Q: What is the target?

A: It is a DUF3006 family protein from Psychrobacillus, or possibly one domain of it.

Q: We have the target and an 85-residue minibinder to start from.

Target: MKKTYTLDRFDNFFGVFLLRSDESEQLLIPNGLIDNSIKEGDIVEIQKTEYSYDIALLKEETEQIKDKESSLLDQLKNNK

Starting binder: SLSLAEKKEMLVGIMRRVVSKMAKAAGKSGFDIEQYVANFRANLGKLPTDRELERVLRMTLQLLDQLPPEVYREEREEVEEILRQ

Where is the site?

A: It spans the target's D11 to F14, a stretch from Q26 through the strand residue L28 and P30 to the helical G32 and L33, and the largely loop segment K48 to Y53. All structures and binding outcomes here are computational estimates, and none has been measured. Each mutant carries one replacement in the binder and is compared with the reference, the best design so far.

Q: What does F31Y do, in the loop after helix 1?

A: It is predicted to be neutral. Both rings lie against the target's G32 and L33. The tyrosine adds a hydrogen bond to the G32 backbone, perhaps only repaying the cost of taking its hydroxyl out of water. The starting design remains the reference.

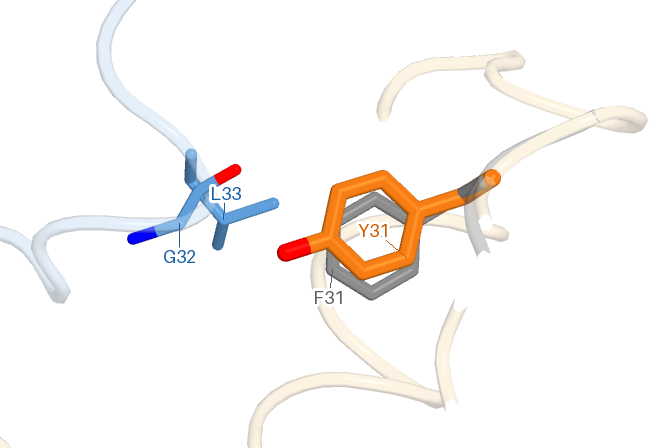
F31Y beside target G32 and L33, with the old side chain gray, the new one orange and target residues blue. Here and below, any dashes link polar atoms that lie close in one sampled model; the text counts only contacts that most of the models share.

Q: And V56W, in helix 3?

A: This mutant underperforms in silico and is dropped. Valine touches the target's F13, while tryptophan also reaches N12. Binder M15 and M59 gain contacts, but binder N43 loses its hydrogen bond to the N12 backbone. The large ring probably crowds this corner.

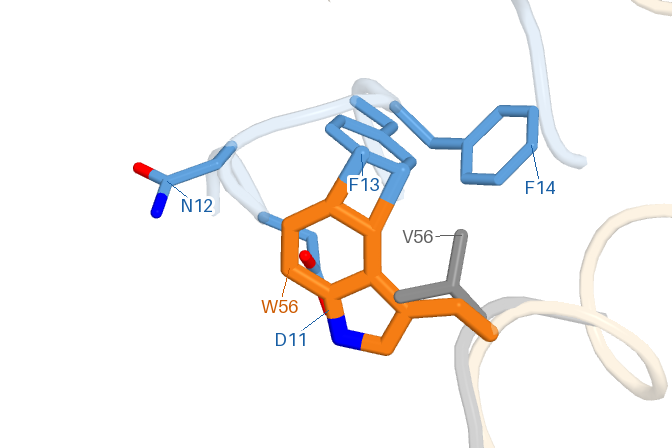
V56W with target D11, N12, F13 and F14.

Q: How does the loop replacement K28Y fare?

A: No real change is predicted, so lysine stays. Either side chain rests against the target's L33, suggesting that lysine's carbon chain already supplies what the ring offers.

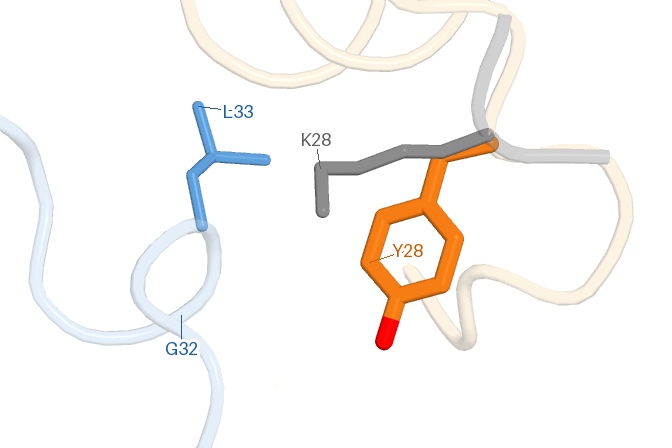
K28Y with target G32 and L33.

Q: What about A25G, in helix 1?

A: It is predicted to stabilize the complex, and this mutant becomes the reference. Alanine's methyl group touched the target's Y51. Glycine gives that up, and its backbone hydrogen-bonds to target T49. Removing the side chain may let the target loop come closer.

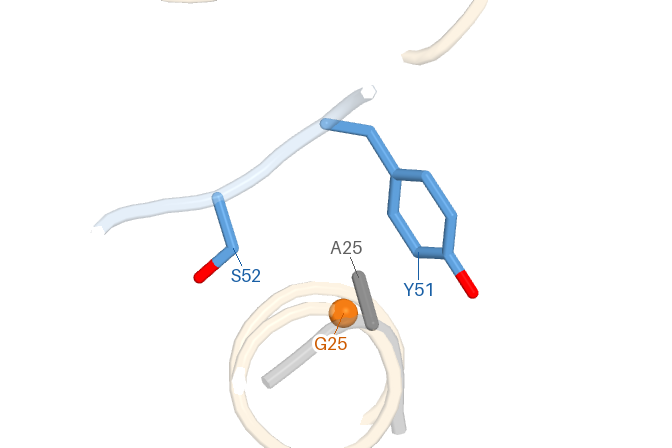
A25G with target Y51 and S52.

Q: What happens with M59Q, in helix 3?

A: The prediction is neutral, and methionine is retained. Glutamine preserves the contacts with the target's F14 and L28 and adds a hydrogen bond to D11. That bond may be offset by placing a polar amide beside nonpolar groups.

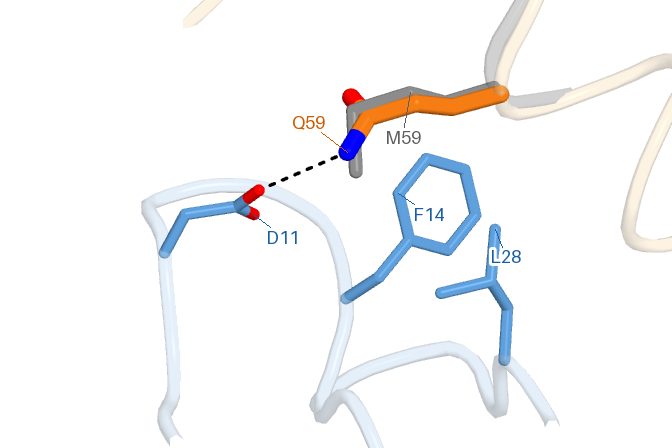
M59Q with target D11, F14 and L28.

Q: And the same swap in helix 1, M22Q?

A: It performs on a par with the reference in silico and is not kept. Methionine meets the target's P30, L33 and Y53, whereas glutamine meets L33 and S52. Both donate or accept a hydrogen bond with S52 through their backbone. New contacts from binder K28 and L63 may make up for the lost packing.

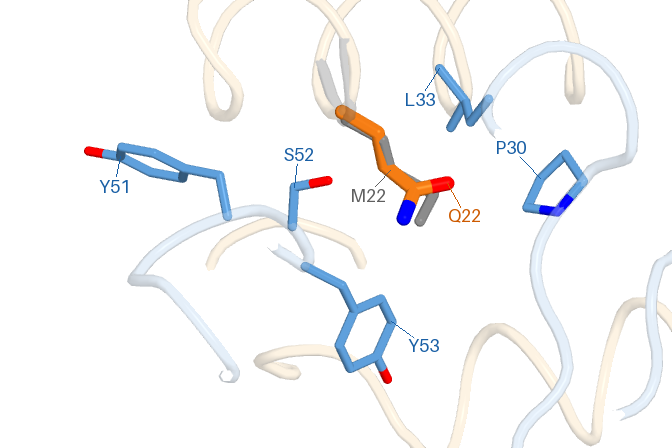
M22Q with target P30, L33, Y51, S52 and Y53.

Q: What does G25L do?

A: It is computed to be unfavorable, so glycine stays. Leucine touches the target's Y51, as alanine did, but the backbone bond to T49 disappears, and binder Y72 stops packing against Y51. A side chain here seems to hold the loop away.

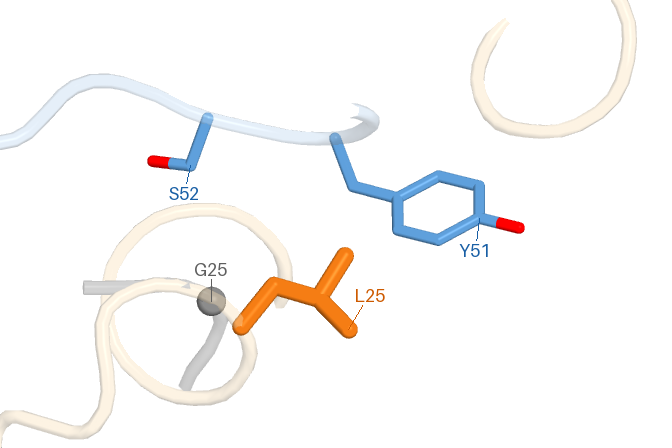
G25L with target Y51 and S52.

Q: How about V56I?

A: Its computed effect is negligible, and valine remains. Isoleucine touches the target's F13 just as valine does. Given the tryptophan result, there appears to be room for an extra carbon but not for a bulky ring system.

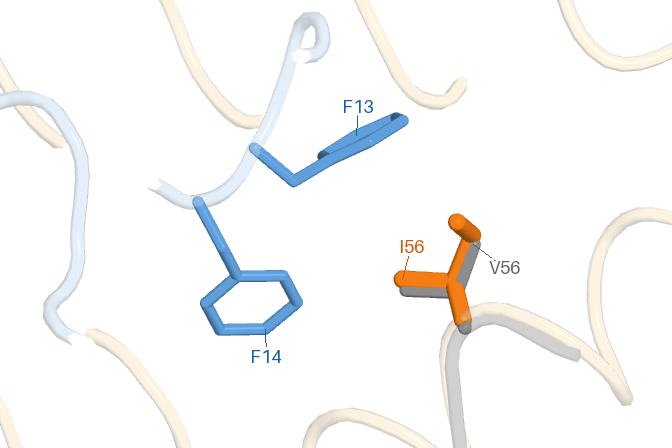
V56I with target F13 and F14.

Q: What comes of N43S, in helix 2?

A: This replacement is predicted to be neutral and is not adopted. Asparagine touches the target's N12 and F13 and hydrogen-bonds to the N12 backbone, while the shorter serine reaches only F13. The bond appears dispensable, so its loss alone is unlikely to explain V56W.

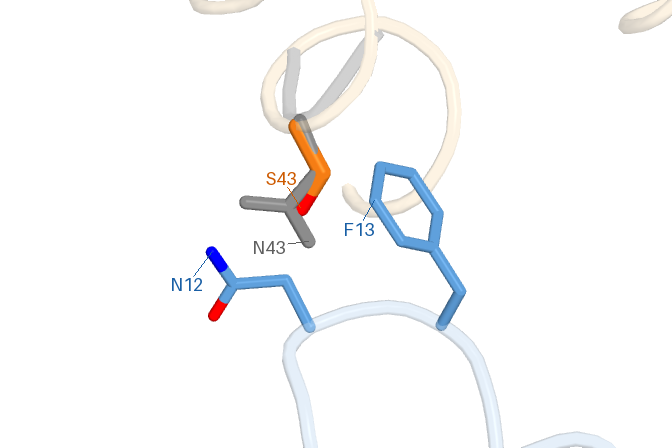
N43S with target N12 and F13.

Q: And G25R?

A: Arginine is predicted to destabilize the complex, leaving the reference unchanged. It too trades the backbone bond to target T49 for contact with Y51. With alanine, leucine and arginine all trailing glycine, the likely problem is having a side chain at all, whatever its charge.

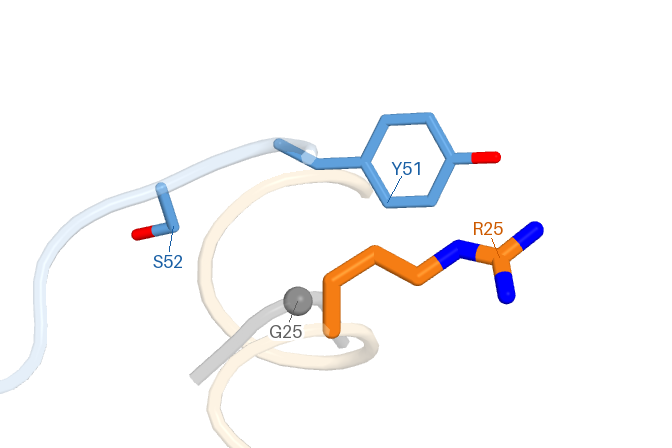
G25R with target Y51 and S52.

Q: What does N43G do?

A: It matches the reference in silico, so asparagine stays. Glycine loses the target's N12 and only grazes F13. Like serine, it suggests that this side chain contributes little.

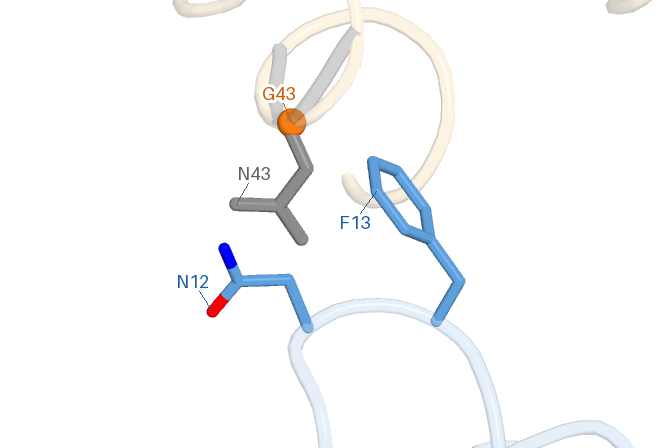
N43G with target N12 and F13.

Q: How does F40Y, also in helix 2, compare?

A: It is computed to make little difference and is not carried forward. Either ring sits against the target's F13, and the added hydroxyl finds no hydrogen-bond partner on the target.

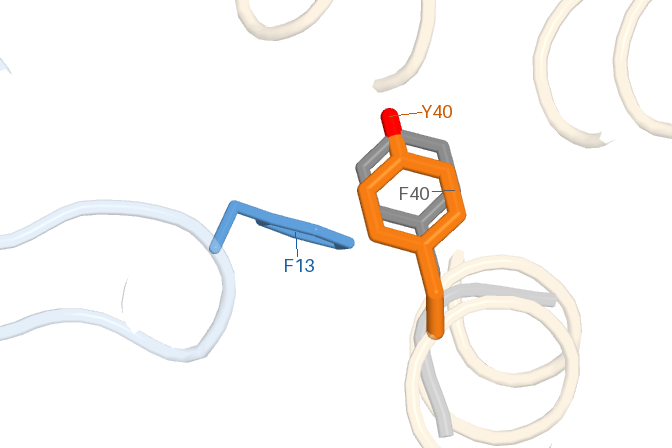
F40Y with target F13.

Q: What about L67H, in the loop after helix 3?

A: This mutant outperforms the reference in silico and takes its place, with G25 retained. Leucine touched only the target's Y53. Histidine lies against Y51, S52 and Y53, and hydrogen-bonds to both Y53 and the E50 backbone. A flat ring bearing polar nitrogens plausibly suits a loop that offers tyrosines and available backbone groups. Neighbors adjust too: binder L63 shifts from target L28 to F14 and Y53, and binder Q66 gives up its bond to the target's Q26 backbone.

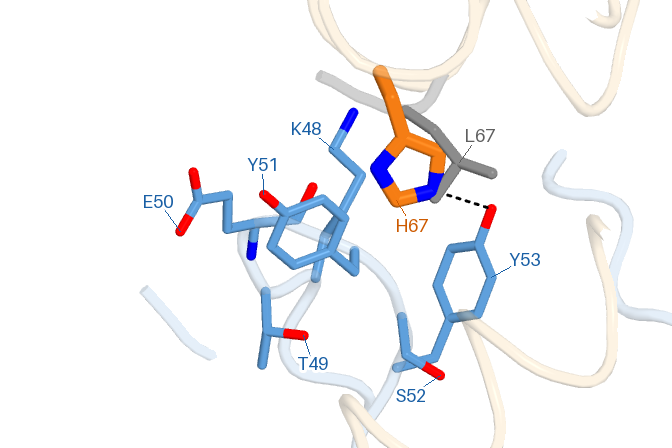
L67H with target K48, T49, E50, Y51, S52 and Y53.

Q: What follows from Y36M, in helix 2?

A: A neutral result is predicted, and tyrosine stays. Methionine keeps the contact with the target's G32 and extends to L33, but binder V19 loses L33 and binder F31 loses G32. The packing seems merely redistributed.

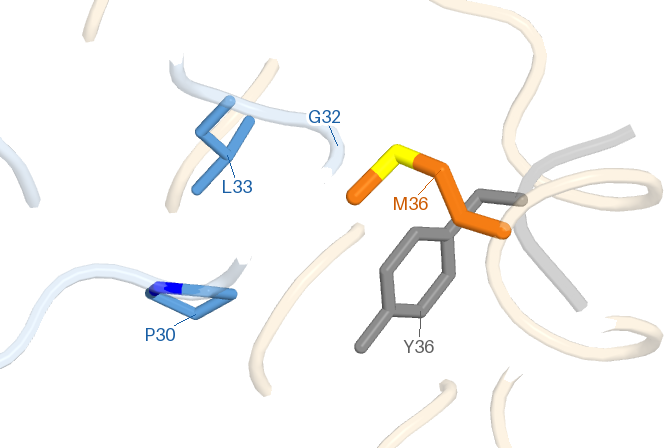
Y36M with target P30, G32 and L33.

Q: And Q62L, in helix 3?

A: It is computed to be about as favorable as the reference, which stands. Both side chains touch the target's L28. Glutamine's starting hydrogen bond to target Q26 is already absent in the reference, so leucine has no bond to forfeit, yet its greater hydrophobicity brings no evident gain.

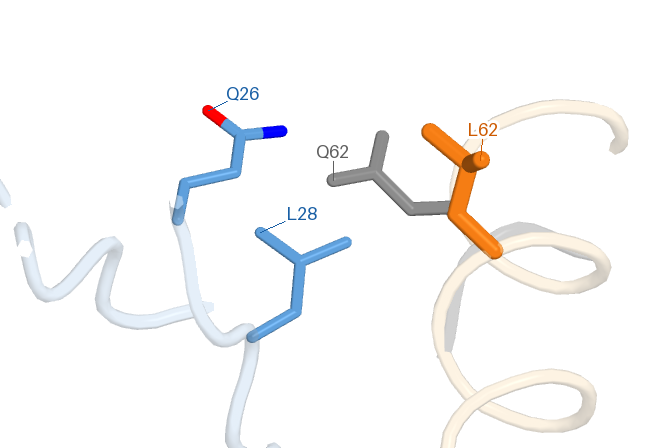
Q62L with target Q26 and L28.

Q: What does V71Q do, in helix 4?

A: It is predicted to be deleterious and is discarded. Glutamine keeps valine's contact with the target's Y51 and hydrogen-bonds to the E50 backbone. However, binder H67 loses its own bond to that backbone, and binder L63 loses target Y53. The new amide may be competing with a better-placed histidine.

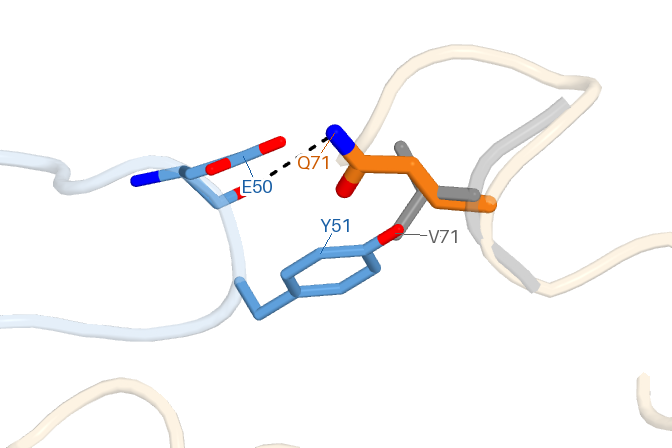
V71Q with target E50 and Y51.

Q: How does Q66M fare, in helix 3?

A: It is predicted to destabilize the complex severely, so glutamine stays. Methionine still touches the target's L27 and L28 and keeps the backbone bond to K48, but it cannot reproduce the amide's hydrogen bonds to Y53 and the L28 backbone. Binder M22 and L63 also lose contact with Y53. The amide probably both grips the target strand and positions that tyrosine for its neighbors.

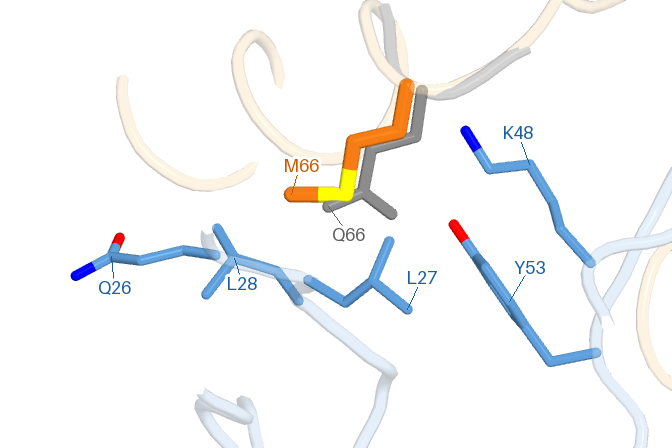
Q66M with target Q26, L27, L28, K48 and Y53.

Q: And Y72V, in helix 4?

A: Valine underperforms in silico and is not kept. Tyrosine hydrogen-bonds to the target's Y51 backbone, whereas valine makes no lasting contact. Binder H67 also loses target S52 and its bond to E50, which new bonds from binder K28 and Q62 apparently cannot offset. The tyrosine may steady the loop that histidine holds.

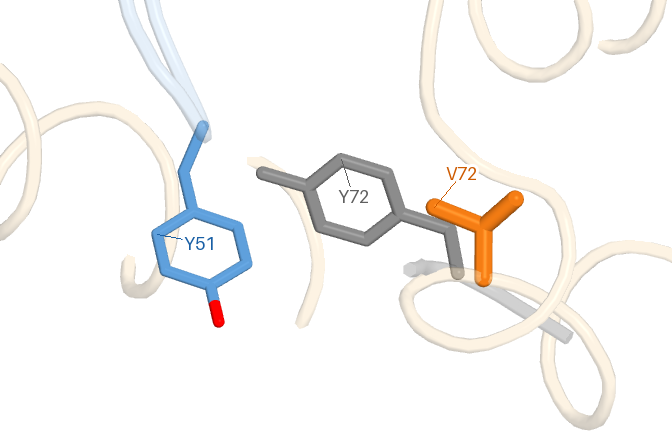
Y72V with target Y51.

Q: Which design is best overall?

A: The one carrying A25G and L67H. It far outperforms the start in silico, and its interface is predicted with confidence.

Final binder: SLSLAEKKEMLVGIMRRVVSKMAKGAGKSGFDIEQYVANFRANLGKLPTDRELERVLRMTLQLLDQHPPEVYREEREEVEEILRQ

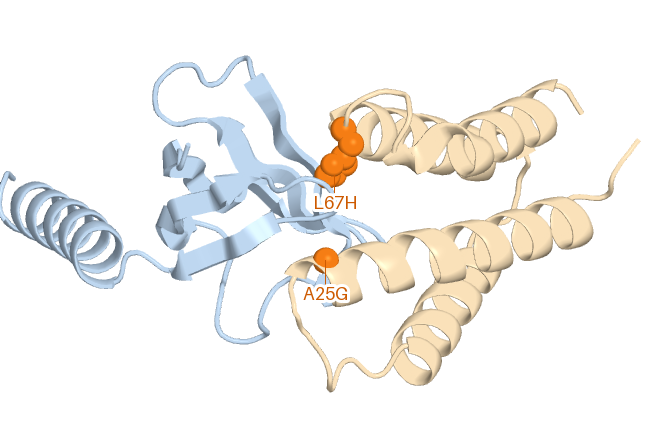
The final complex, with the target pale blue, the binder pale orange and the side chains that differ from the start as orange spheres.

Q: What does this target want from a binder?

A: The predictions favor a close, hydrogen-bonded fit to the target's K48 to Y53 segment and its L28 strand. In the binder, that means an amide at 66, histidine at 67, a tyrosine at 72 that reaches the loop backbone, a small nonpolar residue at 71 and glycine at 25.

Around this, the modelled interface is largely nonpolar. Binder F40, L44, L47 and V56 surround target F13, binder M59 and L63 meet F14, and binder V19, M22, F31 and Y36 cover the P30 to L33 patch. Binder R55 forms a salt bridge with target D11, though no mutant tests it. Binder positions 22, 28, 31, 36, 40, 43, 59 and 62 tolerate the replacements tried, without predicted gain.

The predictions argue against a side chain at 25, great bulk at 56, losing the hydrogen-bonding groups at 66 or 72, and a polar group at 71 that competes with H67.